Interviewer: What surface of the target does the binder cover?

Designer: A patch of helices and neighbouring loops on corrinoid adenosyltransferase from Bacillota, mixing charged side chains with exposed aromatic rings. All structures and binding effects here are computed, not measured.

Interviewer: The target sequence is: MKIYTKTGDKGETSLYDGQRIKKDSTRVESYGTIDELNSHIGLAKNFVEDKELYNLLCTIQRKLFDVGAELATKDKAKLKVSIKKEDVEFIEKNIDKFMKRIEQPDHFIIPGTNKTAGLLHIARTVCRRAERRIISLSEVDFVNPNLLKFVNRLSDLLYTLAVYSEDNLNKVEF

The starting minibinder, of 63 residues, is: GFSPQEQESLRKHSRMIRFFKSQDYTNMEKNTALKVGRKYLKNVKSKKVRDEFMQEVREVISQ

What happens to binding in the A33Y/V36S candidate?

Designer: It is predicted to stay put. In the binder's second helix, Tyr33 rests against target Phe108 as alanine did, while position 36 only grazes the target either way. The start remains the current lead.

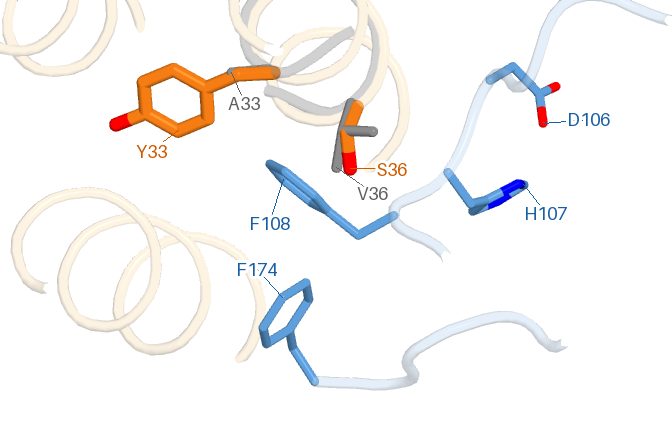
A33Y/V36S near target Asp106, His107, Phe108 and Phe174, with old side chains gray, new ones orange and target residues blue. The close-ups each come from a single predicted structure, whose polar contacts are dashed; a bond that most other predictions lack is treated as absent in the text.

Interviewer: How would you describe the impact of M16F/F20L?

Designer: Negligible, by prediction, so neither is kept. In the binder's first helix, Phe16 reaches target Phe108 as well as Phe174, and the smaller Leu20 still meets Phe108. Both positions stay hydrophobic, which probably suits those rings.

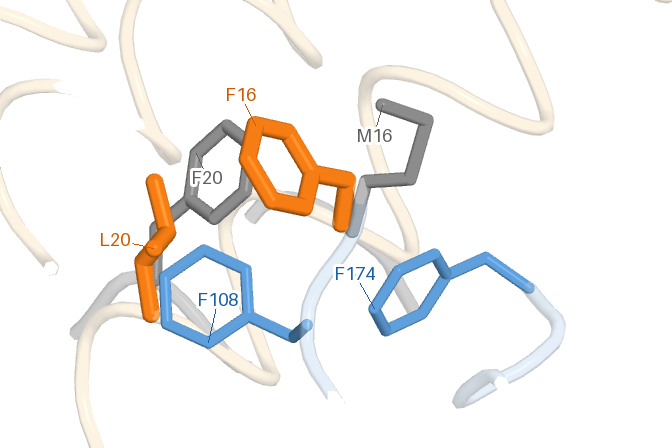
M16F/F20L beside target Phe108 and Phe174.

Interviewer: Does E29N tend to improve or spoil binding?

Designer: Neither, in the model. Binder Asn29, in the second helix, keeps glutamate's contact with target Tyr159 but loses its salt bridge to Arg124, suggesting that this charge pair is dispensable here.

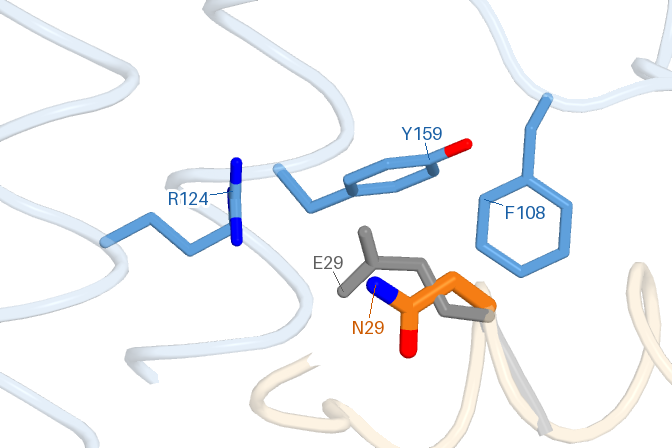
E29N with target Phe108, Arg124 and Tyr159.

Interviewer: What happens with R15A?

Designer: Predicted binding holds level. Arg15, in the binder's first helix, hydrogen-bonds to the backbone of target Phe174, which alanine hardly reaches. That bond appears to contribute little.

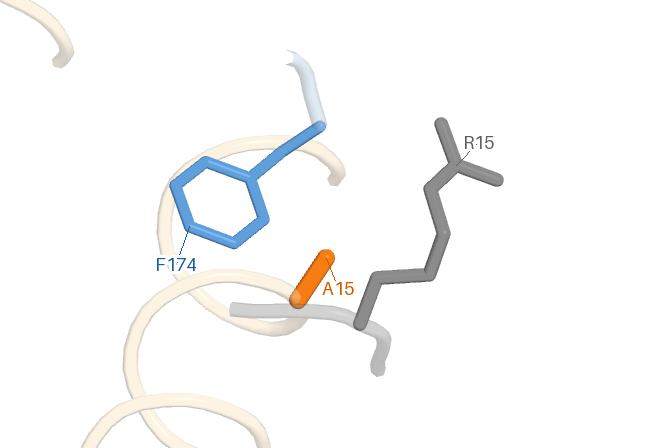
R15A next to target Phe174.

Interviewer: What is the impact of M28I?

Designer: Positive, the predictions say. Early in the binder's second helix, isoleucine keeps methionine's contacts with target Met99, Asp156 and Tyr159, including the backbone hydrogen bond to Asp156, and adds Pro105. Its branched shape may fit this largely hydrophobic site better. Elsewhere, binder Tyr40 gains a hydrogen bond to the target's Phe174 backbone. This becomes the current lead.

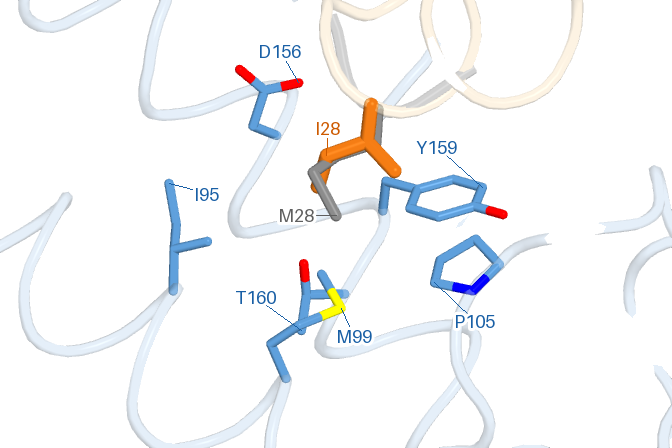
M28I among target Met99, Pro105, Asp156 and Tyr159.

Interviewer: Does D24S/N27R help or hurt?

Designer: It is expected to hurt. In the binder's loop, Ser24 turns aspartate's salt bridges with target Arg128 and Arg132 into hydrogen bonds. Binder Arg27 gains a salt bridge to target Asp156, but loses asparagine's bond to Asn152 and approaches the positive Arg153. A more positive binder probably suits this arginine-rich patch poorly, though either replacement could be responsible.

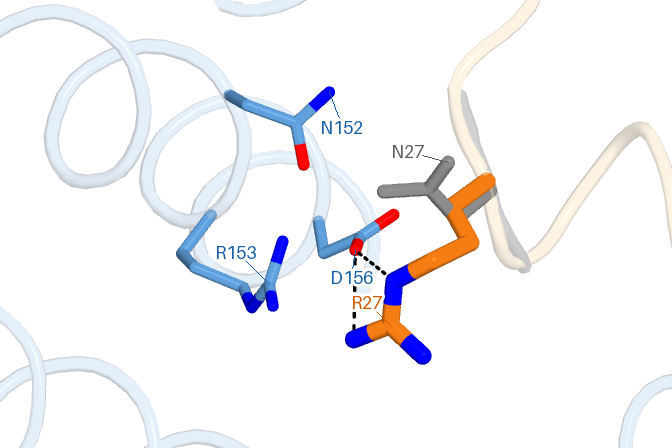
N27R with target Asn152, Arg153 and Asp156.

Interviewer: Where does binding go with K12M/V36K?

Designer: Down, in the prediction. Binder Met12 largely loses lysine's contact with target Phe174. Binder Val36, which touches target Phe108 in the current lead, becomes a lysine close to target Lys171. Lost packing and charge repulsion are both plausible causes.

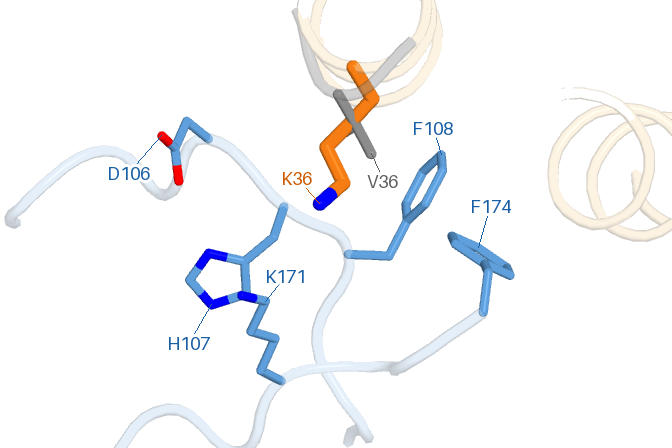
V36K near target Phe108, Lys171 and Phe174.

Interviewer: How would you describe the effect of N27A/I28V?

Designer: Strongly negative, as computed. The candidate has no reliable placement on the target, so its contacts are unknown. Alanine cannot make binder Asn27's side-chain hydrogen bonds to target Asn152 and Asp156, and valine offers less bulk toward Met99 and Pro105. Either loss might matter.

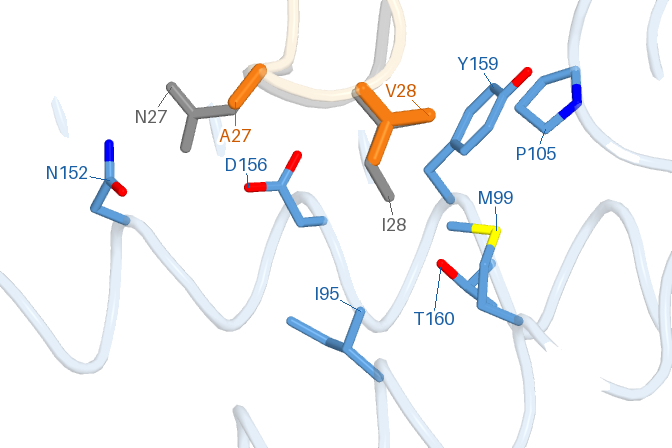
N27A/I28V with target Met99, Pro105, Asn152, Asp156 and Tyr159.

Interviewer: Does K39A tend to strengthen or weaken binding?

Designer: It is predicted to do neither. Lys39, in the binder's second helix, hydrogen-bonds to target His107 and the Asp106 backbone, while alanine makes no lasting contact. Such bonds may gain little over bonding to water. The current lead keeps its lysine.

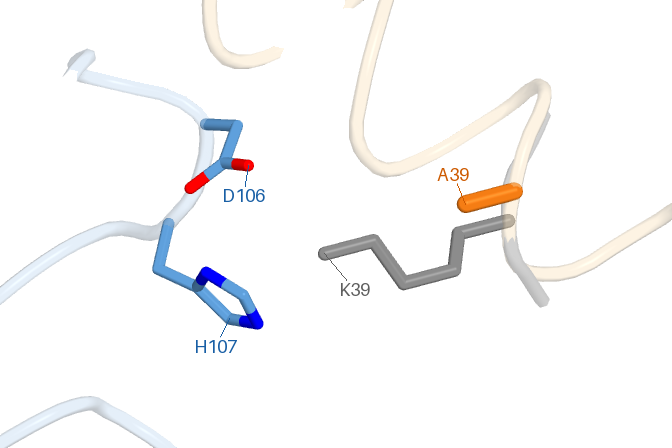
K39A beside target Asp106 and His107.

Interviewer: What happens in the Y25Q/T32I candidate?

Designer: Modelled binding goes up. Binder Gln25 gives up tyrosine's contact with target Phe108 but retains its backbone bond to Arg128. Binder Ile32 trades threonine's hydrogen bond to the target's Pro105 backbone for packing against that proline, and still meets His107 and Phe108. A nonpolar side chain may suit those rings, though neither replacement is isolated. Both carry forward.

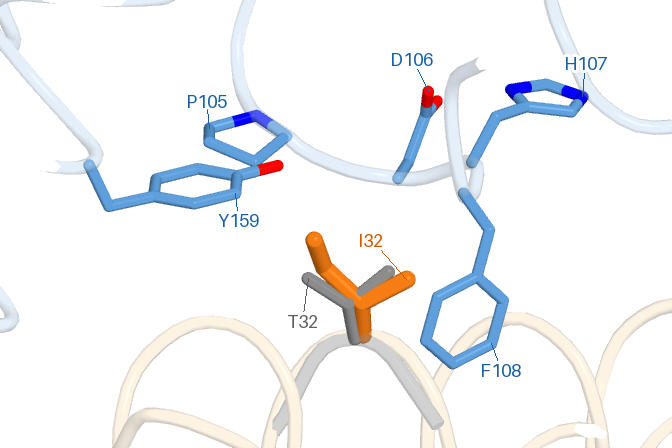
T32I among target Pro105, His107, Phe108 and Tyr159.

Interviewer: What impact does K12T/T26E have?

Designer: A large negative one is predicted, with no dependable bound arrangement. In the current lead, binder Lys12 touches target Phe174, and Thr26 in the binder's loop sits against target Arg124 and Ser155. Glutamate might be too long there despite the nearby positive charge, but K12T could also contribute.

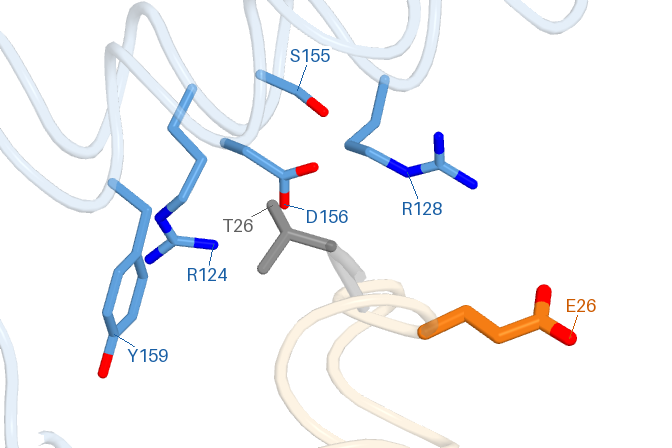
T26E laid onto the earlier design's pose, with target Arg124, Arg128 and Ser155.

Interviewer: Does K35N/K39S improve or spoil binding?

Designer: It spoils it, by prediction. Binder Lys35 bonds to the target's Pro105 backbone and lies against Asp106, while binder Lys39 bonds to target His107. Neither shorter replacement holds a contact. Since K39A is tolerated, losing Lys35, or both lysines together, seems the likelier cause.

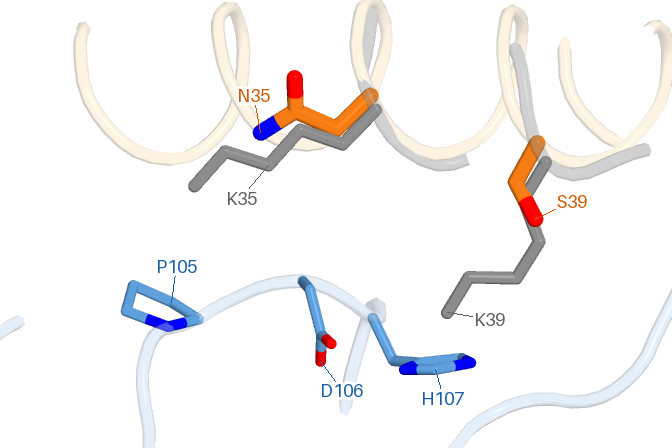
K35N/K39S near target Pro105, Asp106 and His107.

Interviewer: What becomes of binding with F20D/Q25E?

Designer: It is expected to fall sharply, and no convincing complex emerges. Binder Phe20 had covered target Phe108, and binder Gln25 had bonded to target Arg128 through its backbone. Putting a charged aspartate against a hydrophobic ring is plausibly costly, although the two effects are not separated.

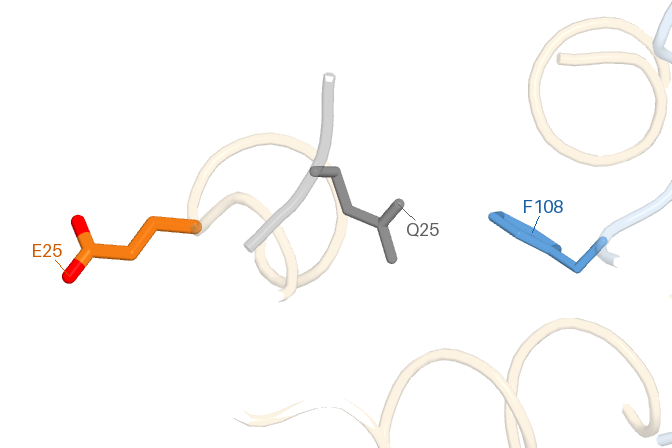
Q25E laid onto the earlier design's pose, with target Phe108.

Interviewer: How would you describe the impact of F20L alone?

Designer: Positive, in the model, making this the current lead. Binder Leu20 meets target Phe108 as phenylalanine did. Binder Thr26 gains contact with target Arg128 and binder Tyr40 regains its bond to target Phe174, while binder Met16 leaves Phe108. Leucine may let the binder settle differently. The level result for M16F/F20L suggests that the benefit depends on the surrounding residues.

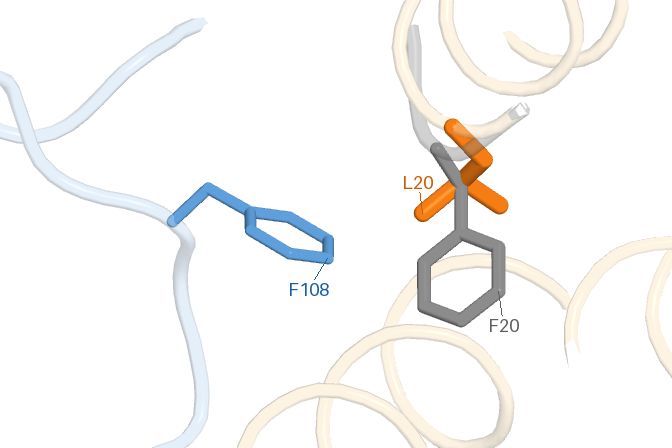
F20L beside target Phe108.

Interviewer: Does K12Y/E29D tend to help or harm binding?

Designer: It harms predicted binding greatly. Binder Tyr12 keeps the contact with target Phe174, but binder Asp29 loses glutamate's salt bridge to target Arg124 and scarcely reaches Tyr159. E29N loses that bridge without penalty, so the lost packing or a poorly paired charge may matter more. Tyr12 could share the blame.

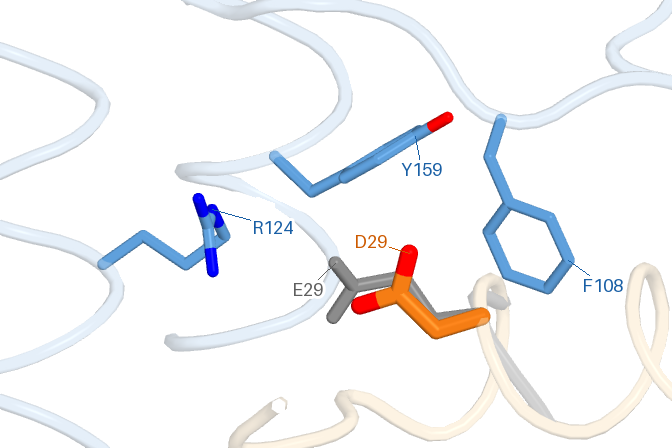
E29D with target Phe108, Arg124 and Tyr159.

Interviewer: What happens with F19I/I28M?

Designer: Computed binding drops steeply. Binder Phe19 spans target Phe108 and Phe174, whereas isoleucine reaches only Phe174. Returning binder position 28 to methionine loses target Pro105. That undoes an earlier gain, and removing the bridging ring probably adds to the cost.

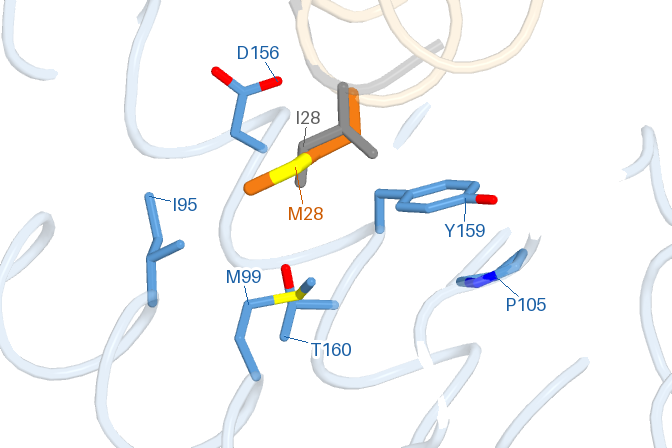
I28M among target Met99, Pro105, Asp156 and Tyr159.

Interviewer: What is the effect of Q25D?

Designer: Negligible, as predicted, so glutamine stays. This binder loop position bonds to target Arg128 through its backbone, which aspartate also does. That tolerance of an acid points toward F20D as the main problem in F20D/Q25E.

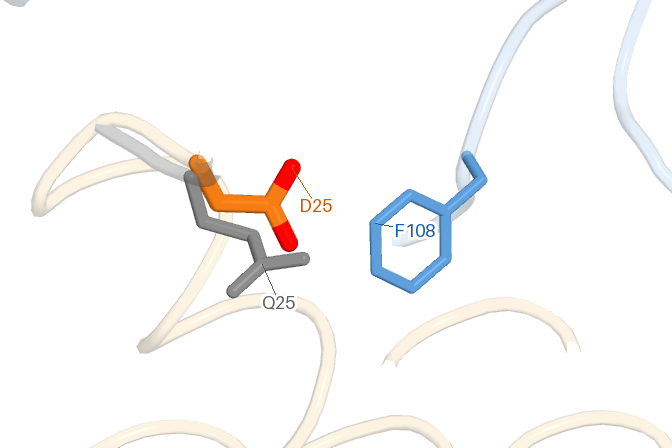
Q25D near target Phe108.

Interviewer: Does M16L/Q25L improve or spoil binding?

Designer: It is predicted to improve it, and both join the current lead. Binder Leu16 keeps methionine's contact with target Phe174, and binder Leu25 keeps the backbone bond to target Arg128. Elsewhere, binder Glu29 gains target Phe108 and binder Lys12 loses Phe174. These contacts do not clearly explain the gain.

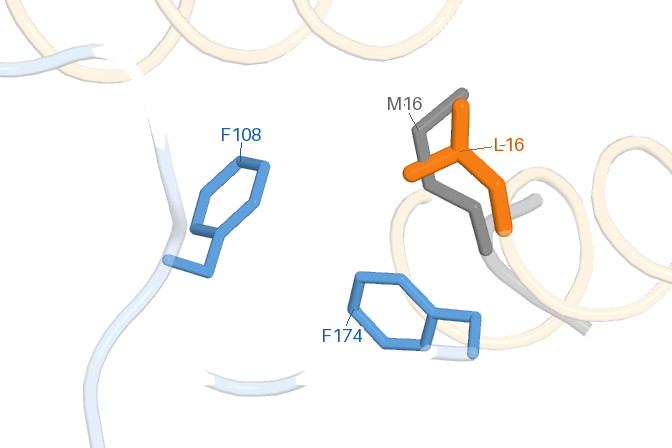
M16L beside target Phe108 and Phe174.

Interviewer: What happens to binding with A33I?

Designer: It goes far down in the model. Binder Ile33 still touches target Phe108, but the binder's Ile28, Lys35 and Tyr40 lose contacts with target Pro105, Asp106 and Phe174, respectively. Tyrosine is tolerated in A33Y/V36S, so size alone is an unlikely explanation. Branching close to the backbone may shift the helix in this later design.

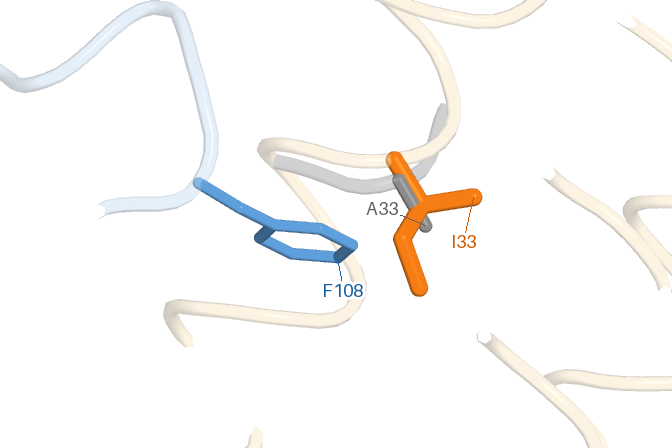
A33I next to target Phe108.

Interviewer: Which candidate is best overall?

Designer: The one carrying M16L/F20L/Y25L/M28I/T32I. It is predicted to bind far better than the start, with a confidently modelled interface.

Its sequence is: GFSPQEQESLRKHSRLIRFLKSQDLTNIEKNIALKVGRKYLKNVKSKKVRDEFMQEVREVISQ

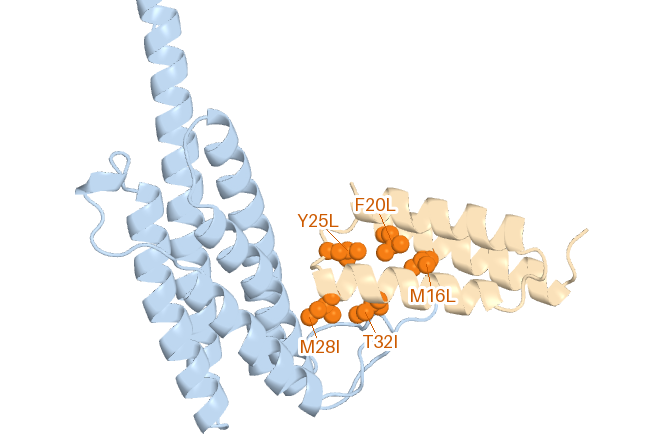
The whole final complex, with the target pale blue, the binder pale orange and side chains that differ from the start as orange spheres.

Interviewer: What does this target want from a binder?

Designer: The predictions favor well-fitted hydrophobic side chains in two areas. The binder's Leu16, Phe19 and Leu20 cover target Phe108 and Phe174, with a small Ala33 alongside. The binder's Ile28 and Ile32 pack around target Pro105 and Tyr159. Of the retained replacements, only Ile28 and Leu20 show a benefit on their own.

They also favor keeping the binder's polar contacts: acidic Asp24 facing target Arg128 and Arg132, compact Thr26 by target Ser155, Asn27 bonding to target Asn152 and Asp156, Glu29 reaching target Tyr159, and Lys35 reaching target Asp106. That evidence comes from paired replacements, so it is less certain. Binder positions 15, 25 and 39 are more forgiving.

On the binder, the predictions argue against isoleucine at 33 and, with the same caution about pairs, against charge at 20, positive residues at 27 or 36, glutamate at 26, aspartate at 29 and losing the ring at 19.